Mutating a minibinder against the bacterial ribonuclease P protein

The target is the protein component of bacterial ribonuclease P: MLPREKRLSKSKDIKNILKNGKRVSMNGMSLYVLEGRGRIGFITTRGFKNAVCRNRARRRVRGAFESEKISLDNYDLLFVIRPEVSNLDFSEIQETVRGLISDVKNR

The starting design is a helical minibinder of 66 residues: GPVSEERMRELVEDYFRRYEELRAEGMDSELAAAYVAFNILREGLPEEEQDEAKDALEARVDAEEA

Predicted starting complex, target first:
Amino acid sequence: MLPREKRLSKSKDIKNILKNGKRVSMNGMSLYVLEGRGRIGFITTRGFKNAVCRNRARRRVRGAFESEKISLDNYDLLFVIRPEVSNLDFSEIQETVRGLISDVKNR
Amino acid sequence: GPVSEERMRELVEDYFRRYEELRAEGMDSELAAAYVAFNILREGLPEEEQDEAKDALEARVDAEEA
Repeated sequence: MLPREKRLSKSKDIKNILKNGKRVSMNGMSLYVLEGRGRIGFITTRGFKNAVCRNRARRRVRGAFESEKISLDNYDLLFVIRPEVSNLDFSEIQETVRGLISDVKNR
Repeated sequence: GPVSEERMRELVEDYFRRYEELRAEGMDSELAAAYVAFNILREGLPEEEQDEAKDALEARVDAEEA
């Protein structure tokens, strides 16, 4: 449950992180990270079957991230979610999110 | 409610225009597509209509690219 100020959702901010952020990728997800103020966003790429599939993928990735209880107060995060994520079970999504966070921290 | 045919054609034209602008700026094709679809729908439609409109937009974009 992210308050409005903790959501990375304005078009200018999303464009900026896509252009200038550090990127790590795993299992149909990319994580973009840029210095910021602790906001997080989730977007999907083209190719999902429909809105139900797209929204489910976003909810599952968001839920997996929230389950990791990570605090990144000085960074903005953007997850880019591709249709192949629908082939993962929830524990695989959790492992992927954990791996993405670990990889971006080790850079 | 369902997006009218005229409204959908406007969204498709806006999509291609914005997509090409981002591509000219150097943005990767996959990211440009995701970013434009995300923004057009948020700017132009109530939140509750955005998901179904995105499905229709993607189908029309696919058809136009064929």

The site on the target combines helix residues (S11, K12, I14, K15, L18, K19, A51, R54, N55), strand residues (Y32, I43, T44, V80) and loop residues (S9, T45, R46, G47, F48, N50, R82). Every structure here is computed, and every verdict on binding comes from a prediction of the interface, with nothing measured. Each candidate carries one or more binder mutations and is compared with the incumbent, the best design so far, which at first is the starting design.

1. Is Y35D a good idea or a bad one for predicted binding? A bad one: it drops sharply. In the incumbent, Y35 on the binder's second helix lies against target S11, I14, K15 and L18 and hydrogen bonds to the backbone of S11. With aspartate there, the binder has no reliable placement on the target. A short, charged side chain probably cannot replace a ring that covers isoleucine and leucine, even with a lysine nearby.

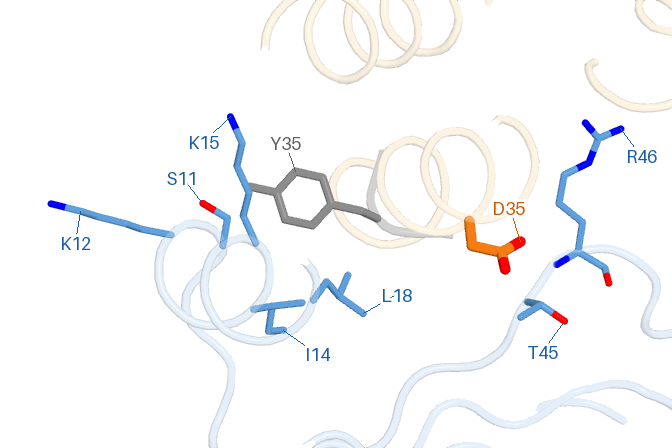
Y35D is laid onto the incumbent's pose near target S11, I14, K15 and L18, with the old side chain gray, the new one orange and target residues blue. The close-ups each come from a single predicted structure, whose polar contacts are dashed; the description keeps to bonds found in a majority of the models.

2. Does L22D cost us anything in modelled binding? Yes, some is lost. Binder L22, on the first helix, rests against target K15. Aspartate makes a salt bridge with that lysine, and binder M27 now touches it too. Lysine has a long hydrocarbon stem beneath its charge, and covering it with leucine may be worth more than an exposed ion pair.

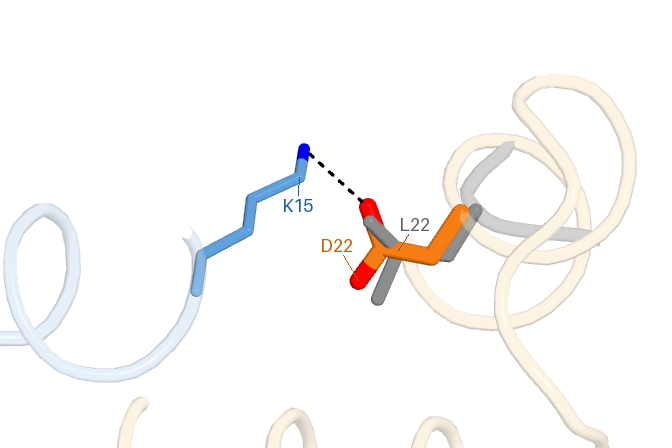
L22D is shown beside target K15.

3. Does A34R weaken or strengthen predicted binding? It weakens it greatly. Binder A34, on the second helix, sits against target T45, and the arginine version yields no dependable complex. A spot that fits a methyl group likely has little room for arginine, whose charge would also lie near target R46 and R82.

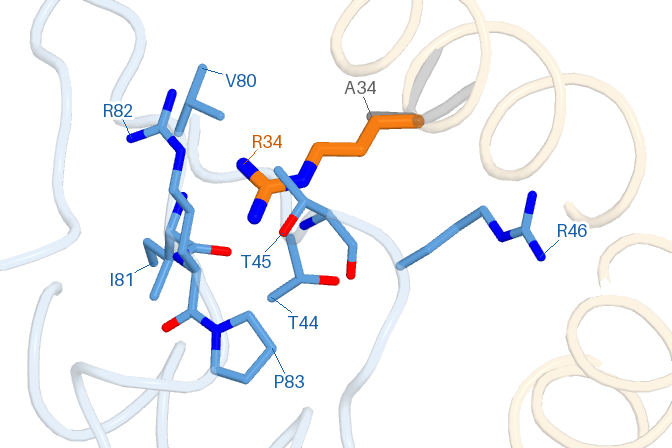
A34R is laid onto the incumbent's pose near target T44, T45, R46, V80 and R82.

4. Is it true that E25P + M27K + L31F would leave computed binding unaffected? No, it falls steeply. Binder E25 forms salt bridges with target K15 and K19, M27 in the following loop leans on K19, and L31 meets target L18 and Y32. The candidate's position is too uncertain to give new contacts. Proline removes a charge and can disrupt a helix, lysine faces another lysine, and phenylalanine adds bulk, but we cannot divide the blame.

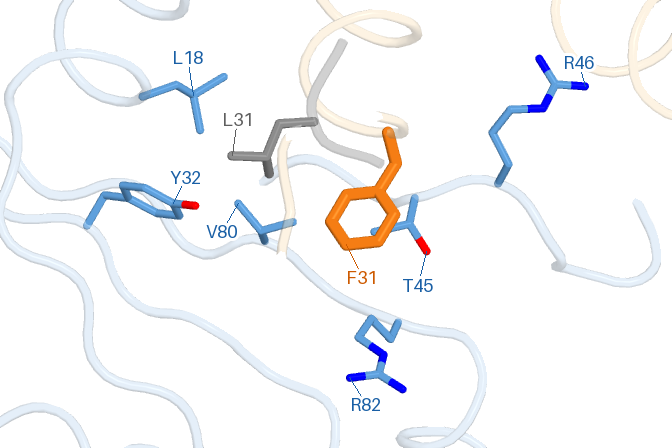
L31F is shown with target L18, Y32, T45, V80 and R82.

5. What about E30Q, good idea or bad? Bad, as predicted binding drops. Binder E30, on the second helix, lies against target T45 and R82 and makes a salt bridge with R82. Glutamine keeps nearly the same shape without the charge, and the binder's placement becomes uncertain. That suggests the charge itself matters.

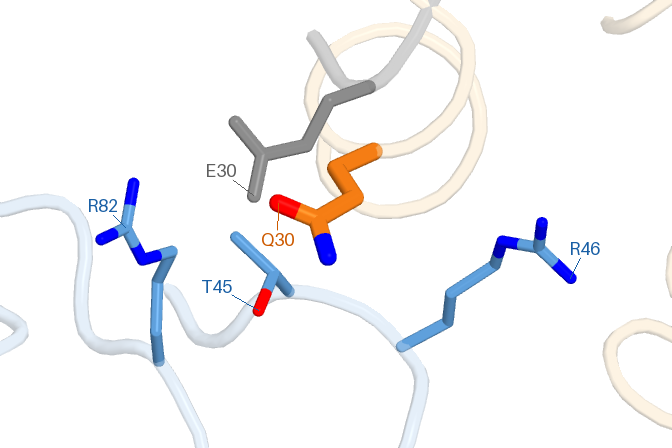
E30Q is shown near target T45, R46 and R82.

6. Does E58D cost us any predicted binding? No, it holds about level. Binder E58, on the third helix, rests against target R46, whereas the shorter aspartate forms a salt bridge with it. One kind of contact appears to make up for the other. With no clear gain, the incumbent keeps E58.

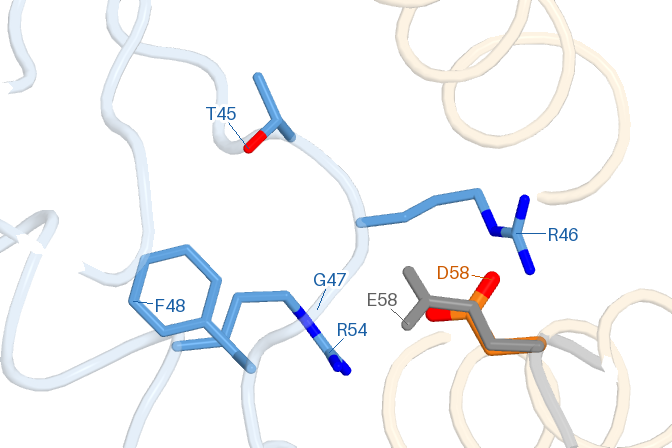
E58D is shown with target T45, R46, G47, F48 and R54.

7. Does E30K + Y35D + K54L weaken or strengthen modelled binding? It weakens it severely, and no trustworthy arrangement emerges. Binder position 30 now presents a positive charge to target R82, and position 35 loses its ring. Leucine removes the like charge that binder K54 holds close to target R54. Since Y35D alone causes a large loss, this candidate says little about the other mutations.

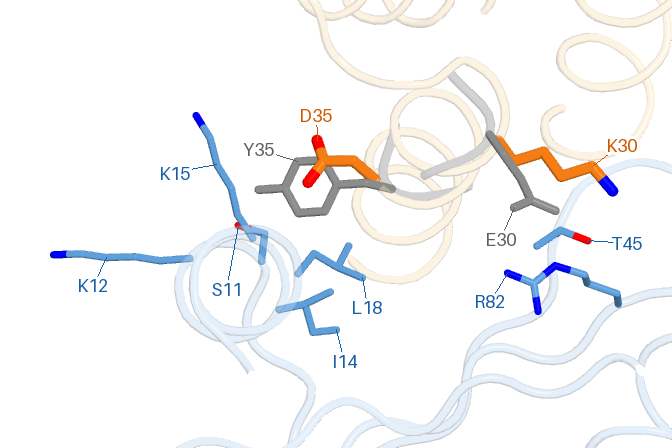
Y35D and E30K are laid onto the incumbent's pose near target S11, I14, K15, L18, T45 and R82.

8. Is it true that Y15F would leave predicted binding unaffected? No, it drops a long way. Binder Y15, on the first helix, only grazes target R46, yet removing its hydroxyl leaves the complex poorly defined. The contacts do not explain so large an effect.

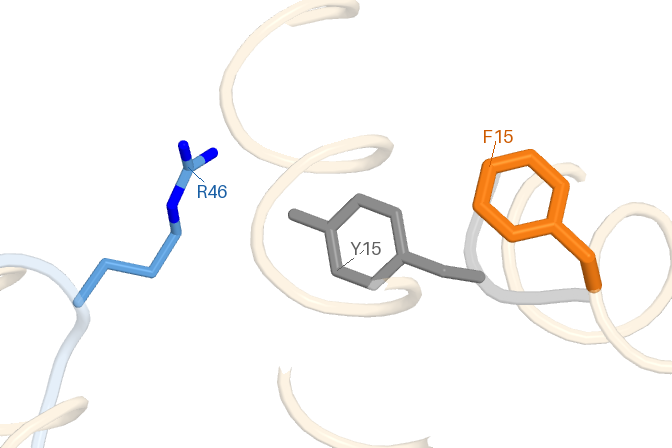
Y15F is laid onto the incumbent's pose beside target R46.

9. Is E65N a good idea or a bad one? Neither, really, as computed binding holds steady. Binder E65, near the end of the third helix, has a salt bridge with target R46, while asparagine makes no lasting contact. Binder E58 gains a backbone hydrogen bond with R46, which may compensate. The incumbent stays.

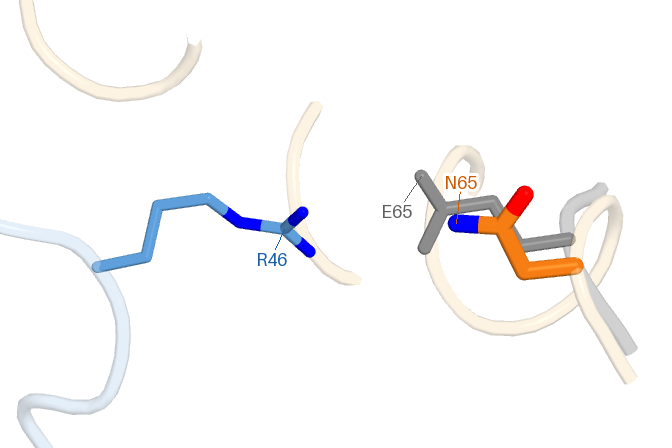
E65N is shown with target R46.

10. Does E25V cost us anything in predicted binding? Yes, a great deal. Valine cannot make the salt bridges that join binder E25 to target K15 and K19, and the binder no longer settles convincingly on the site. Losing the acid is the likely cause, although valine's poor fit in helices could contribute.

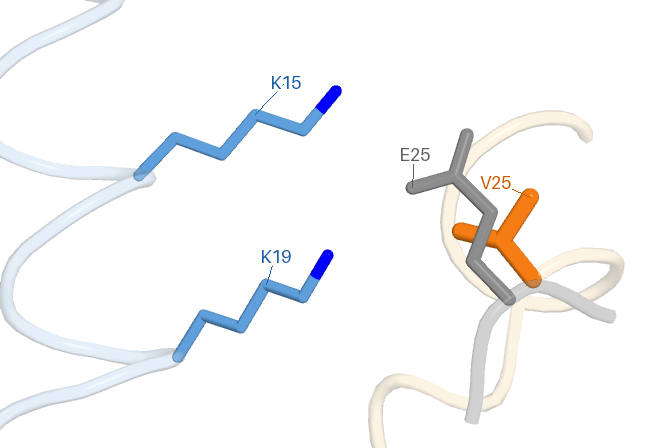
E25V is shown near target K15 and K19.

11. Does K54D weaken or strengthen computed binding? It weakens it sharply. Binder K54, on the third helix, lies against target R54 despite their shared positive charge. An acid would seem a natural partner, yet aspartate gives no reliable complex. Perhaps it is too short to keep the packing or reach the arginine's tip, and it is also a weak helix former.

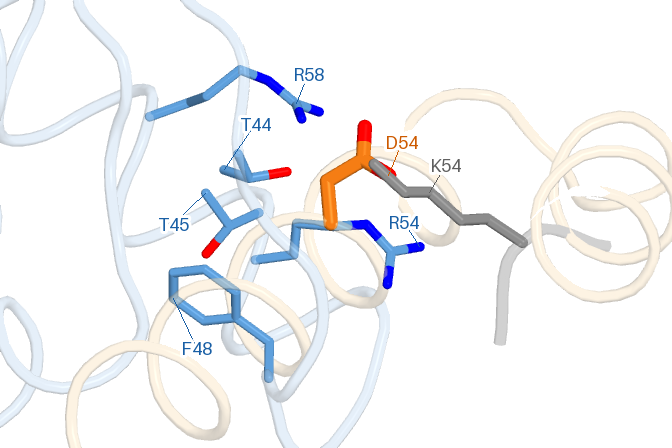
K54D is laid onto the incumbent's pose near target T44, T45, F48, R54 and R58.

12. Is it true that E25M + A34L + E43S would leave modelled binding unaffected? No, it falls far, and the binder's position is in doubt. Methionine removes the charge facing target K15 and K19, leucine adds bulk against target T45, and serine replaces a glutamate that only brushes target S11. The first two changes echo earlier losses at those positions, but none is isolated here.

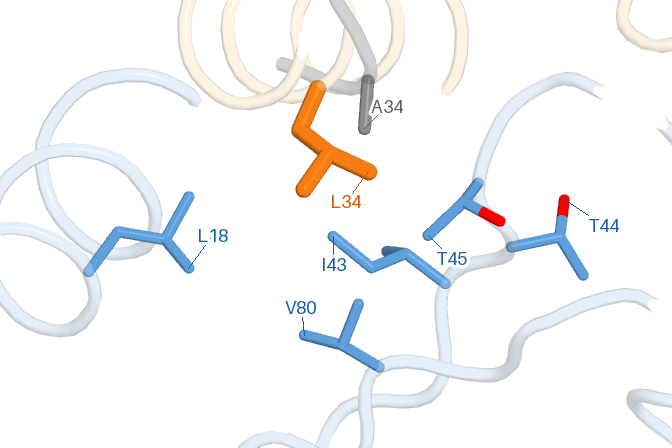
A34L is shown among target L18, I43, T44, T45 and V80.

13. Is E30M + A33V + K54R a good idea or a bad one? A bad one, with predicted binding much lower and no credible placement. Methionine cannot form the salt bridge to target R82, valine enlarges the alanine lying against target R46, and arginine keeps a positive charge beside target R54. The lost acid fits the E30Q result, though any of these could contribute.

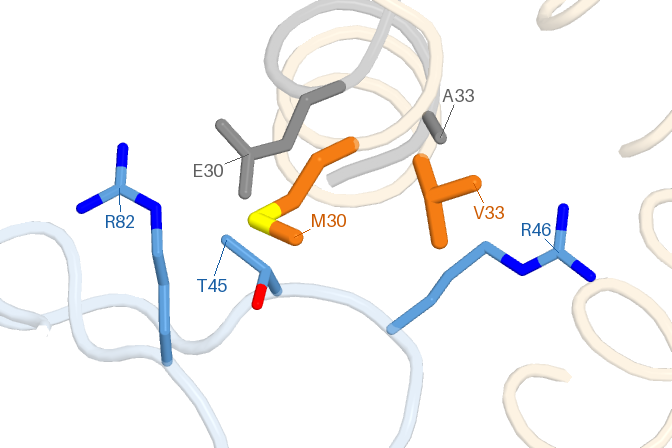
E30M and A33V are laid onto the incumbent's pose near target T45, R46 and R82.

14. Does F38Y cost us anything in computed binding? No, it gains. Binder F38, on the second helix, sits against target I14 and I43. Tyrosine keeps those contacts, reaches target S9 and hydrogen bonds to its backbone. The gain probably comes from giving the added hydroxyl a partner while preserving the ring's hydrophobic fit. This candidate becomes the incumbent.

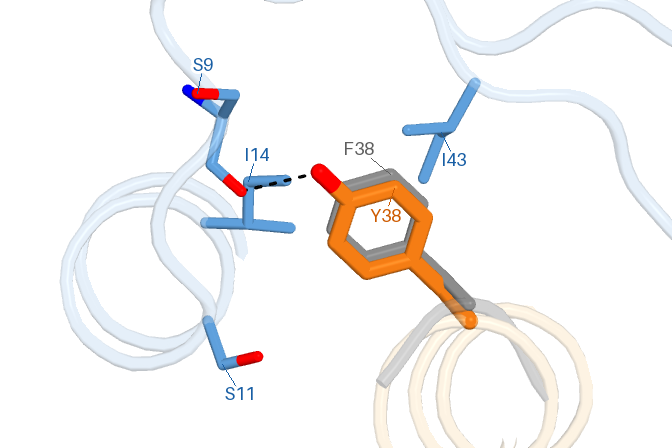
F38Y is shown with target S9, S11, I14 and I43.

15. Does Y35F weaken or strengthen predicted binding? Neither, it stays about the same. Phenylalanine still covers target S11, I14, K15 and L18, but loses the hydrogen bond to the S11 backbone. Binder L22, Y38 and N39 also lose packing against target K15, S9 and S11, respectively. Set beside Y35D, this suggests that the ring matters more than the hydroxyl. The incumbent keeps Y35.

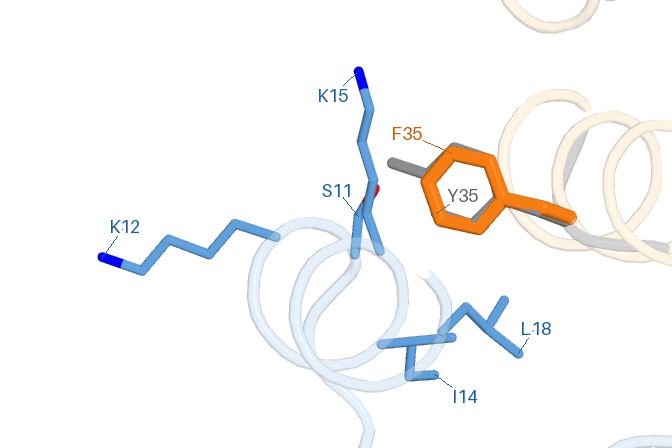
Y35F is shown against target S11, K12, I14, K15 and L18.

16. Is it true that E20A + K54E + E65N would leave modelled binding unaffected? No, it rises greatly. Binder E54 still lies against target R54, and a salt bridge replaces the like-charge pairing. Binder position 20 has no lasting target contact before or after, and N65 gives up the salt bridge to target R46.

Elsewhere, binder A34 rests on target T45, binder E43 hydrogen bonds to target S11, and binder E58 to the backbone of target G47. Binder D51 loses its salt bridge to target R54, and binder D55 its packing against target A51. K54E is a plausible source of the gain, since E65N alone changed little and glutamate offers the reach that aspartate lacks, but it is never tested alone. All three mutations join F38Y in the new incumbent.

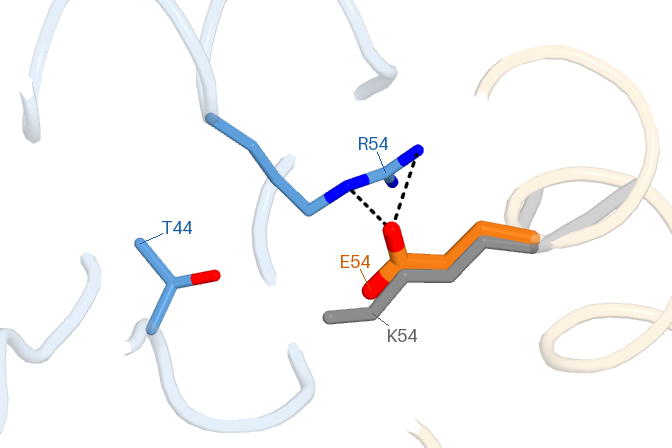
K54E is shown with target T44 and R54.

17. Is N39S a good idea or a bad one? A good one: predicted affinity rises. Binder N39, on the second helix, touches target S11 and hydrogen bonds to it, whereas serine makes only glancing contact. Binder E43 loses its hydrogen bond to S11 too. A smaller side chain might ease crowding, but the contacts themselves do not account for the gain. N39S is carried into the incumbent.

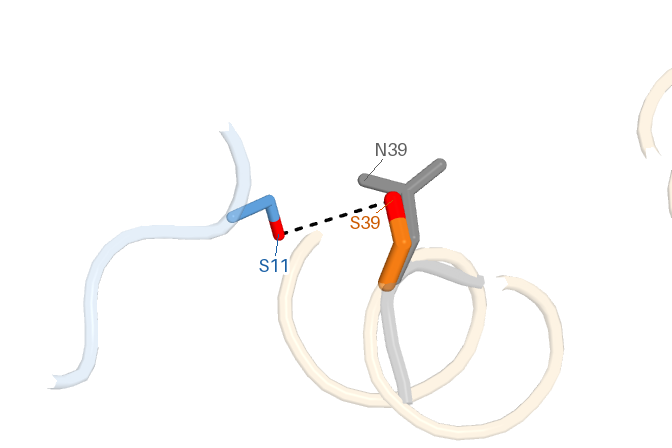
N39S is shown beside target S11.

18. Does L41V cost us any computed binding? No, it holds. Neither side chain at this position on the binder's second helix stays in touch with the target. Binder E43 gains hydrogen bonds to target S11, while binder R42 nears the like charge of target R58 and binder D51 loses a backbone hydrogen bond with target R54. These shifts may cancel out, and L41 stays.

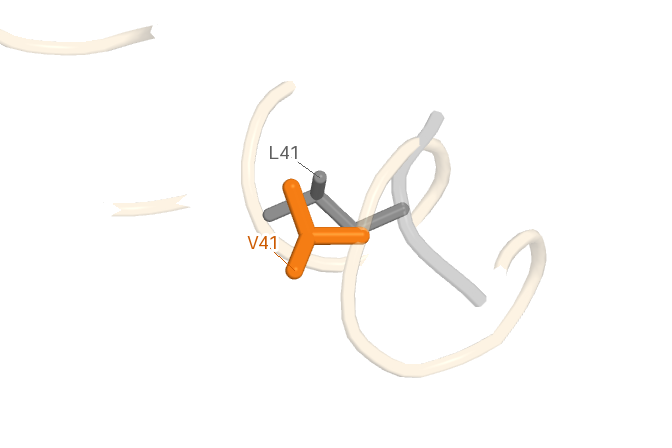
L41V is shown with no target residue close enough to draw.

19. Does E64L weaken or strengthen predicted binding? Neither, it is steady. Binder position 64, near the end of the third helix, makes no lasting target contact as glutamate or leucine. The hydrophobic side chain apparently finds nothing on the target to cover, so the incumbent keeps E64.

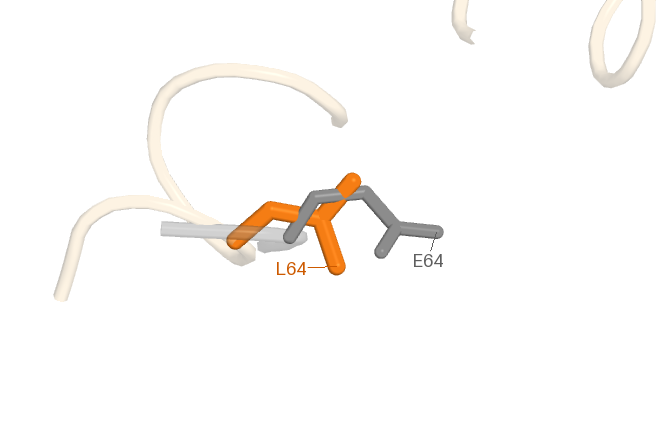
E64L is shown with no target residue near enough to appear.

The best design overall carries E20A + F38Y + N39S + K54E + E65N. It is predicted to bind far better than the starting design, with a confidently modelled interface: GPVSEERMRELVEDYFRRYAELRAEGMDSELAAAYVAYSILREGLPEEEQDEAEDALEARVDAENA

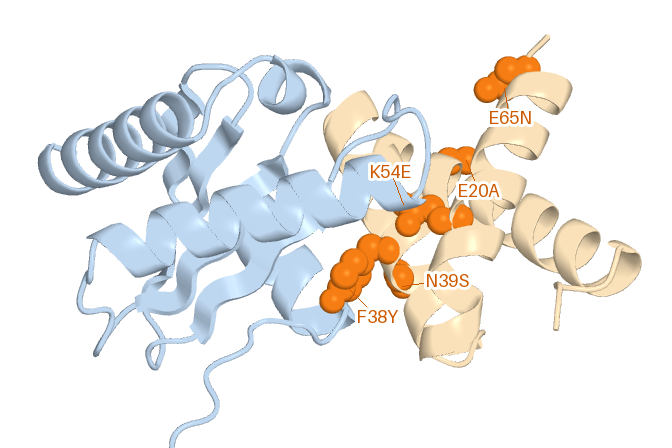
The whole final complex is shown with the target pale blue, the binder pale orange and the side chains that differ from the start as orange spheres.

So what does this target want? The predictions favor a binder whose second helix covers the hydrophobic patch of target I14, L18 and I43. That means an aromatic ring at binder position 35, either tyrosine or phenylalanine, and tyrosine at 38, where the hydroxyl reaches the backbone of target S9. They also favor leucine over aspartate at 22, a small alanine at 34, serine over asparagine at 39 and, for unexplained reasons, tyrosine at 15. Binder L31 and A33 add packing, though neither is tested alone.

Around that patch, the predictions favor acids that can reach the target's positive charges: binder E25 for target K15 and K19, binder E30 for target R82 and, with less direct evidence, binder E54 for target R54. In the final model, binder D55 also pairs with target R54 and binder D62 with target R46. Binder positions 41, 58, 64 and 65 tolerate the substitutions tried. The changes to avoid are removing the acids at 25 and 30, adding bulk at 34, and placing aspartate at 22, 35 or 54, where a nearby positive charge is not enough to make it suit the site.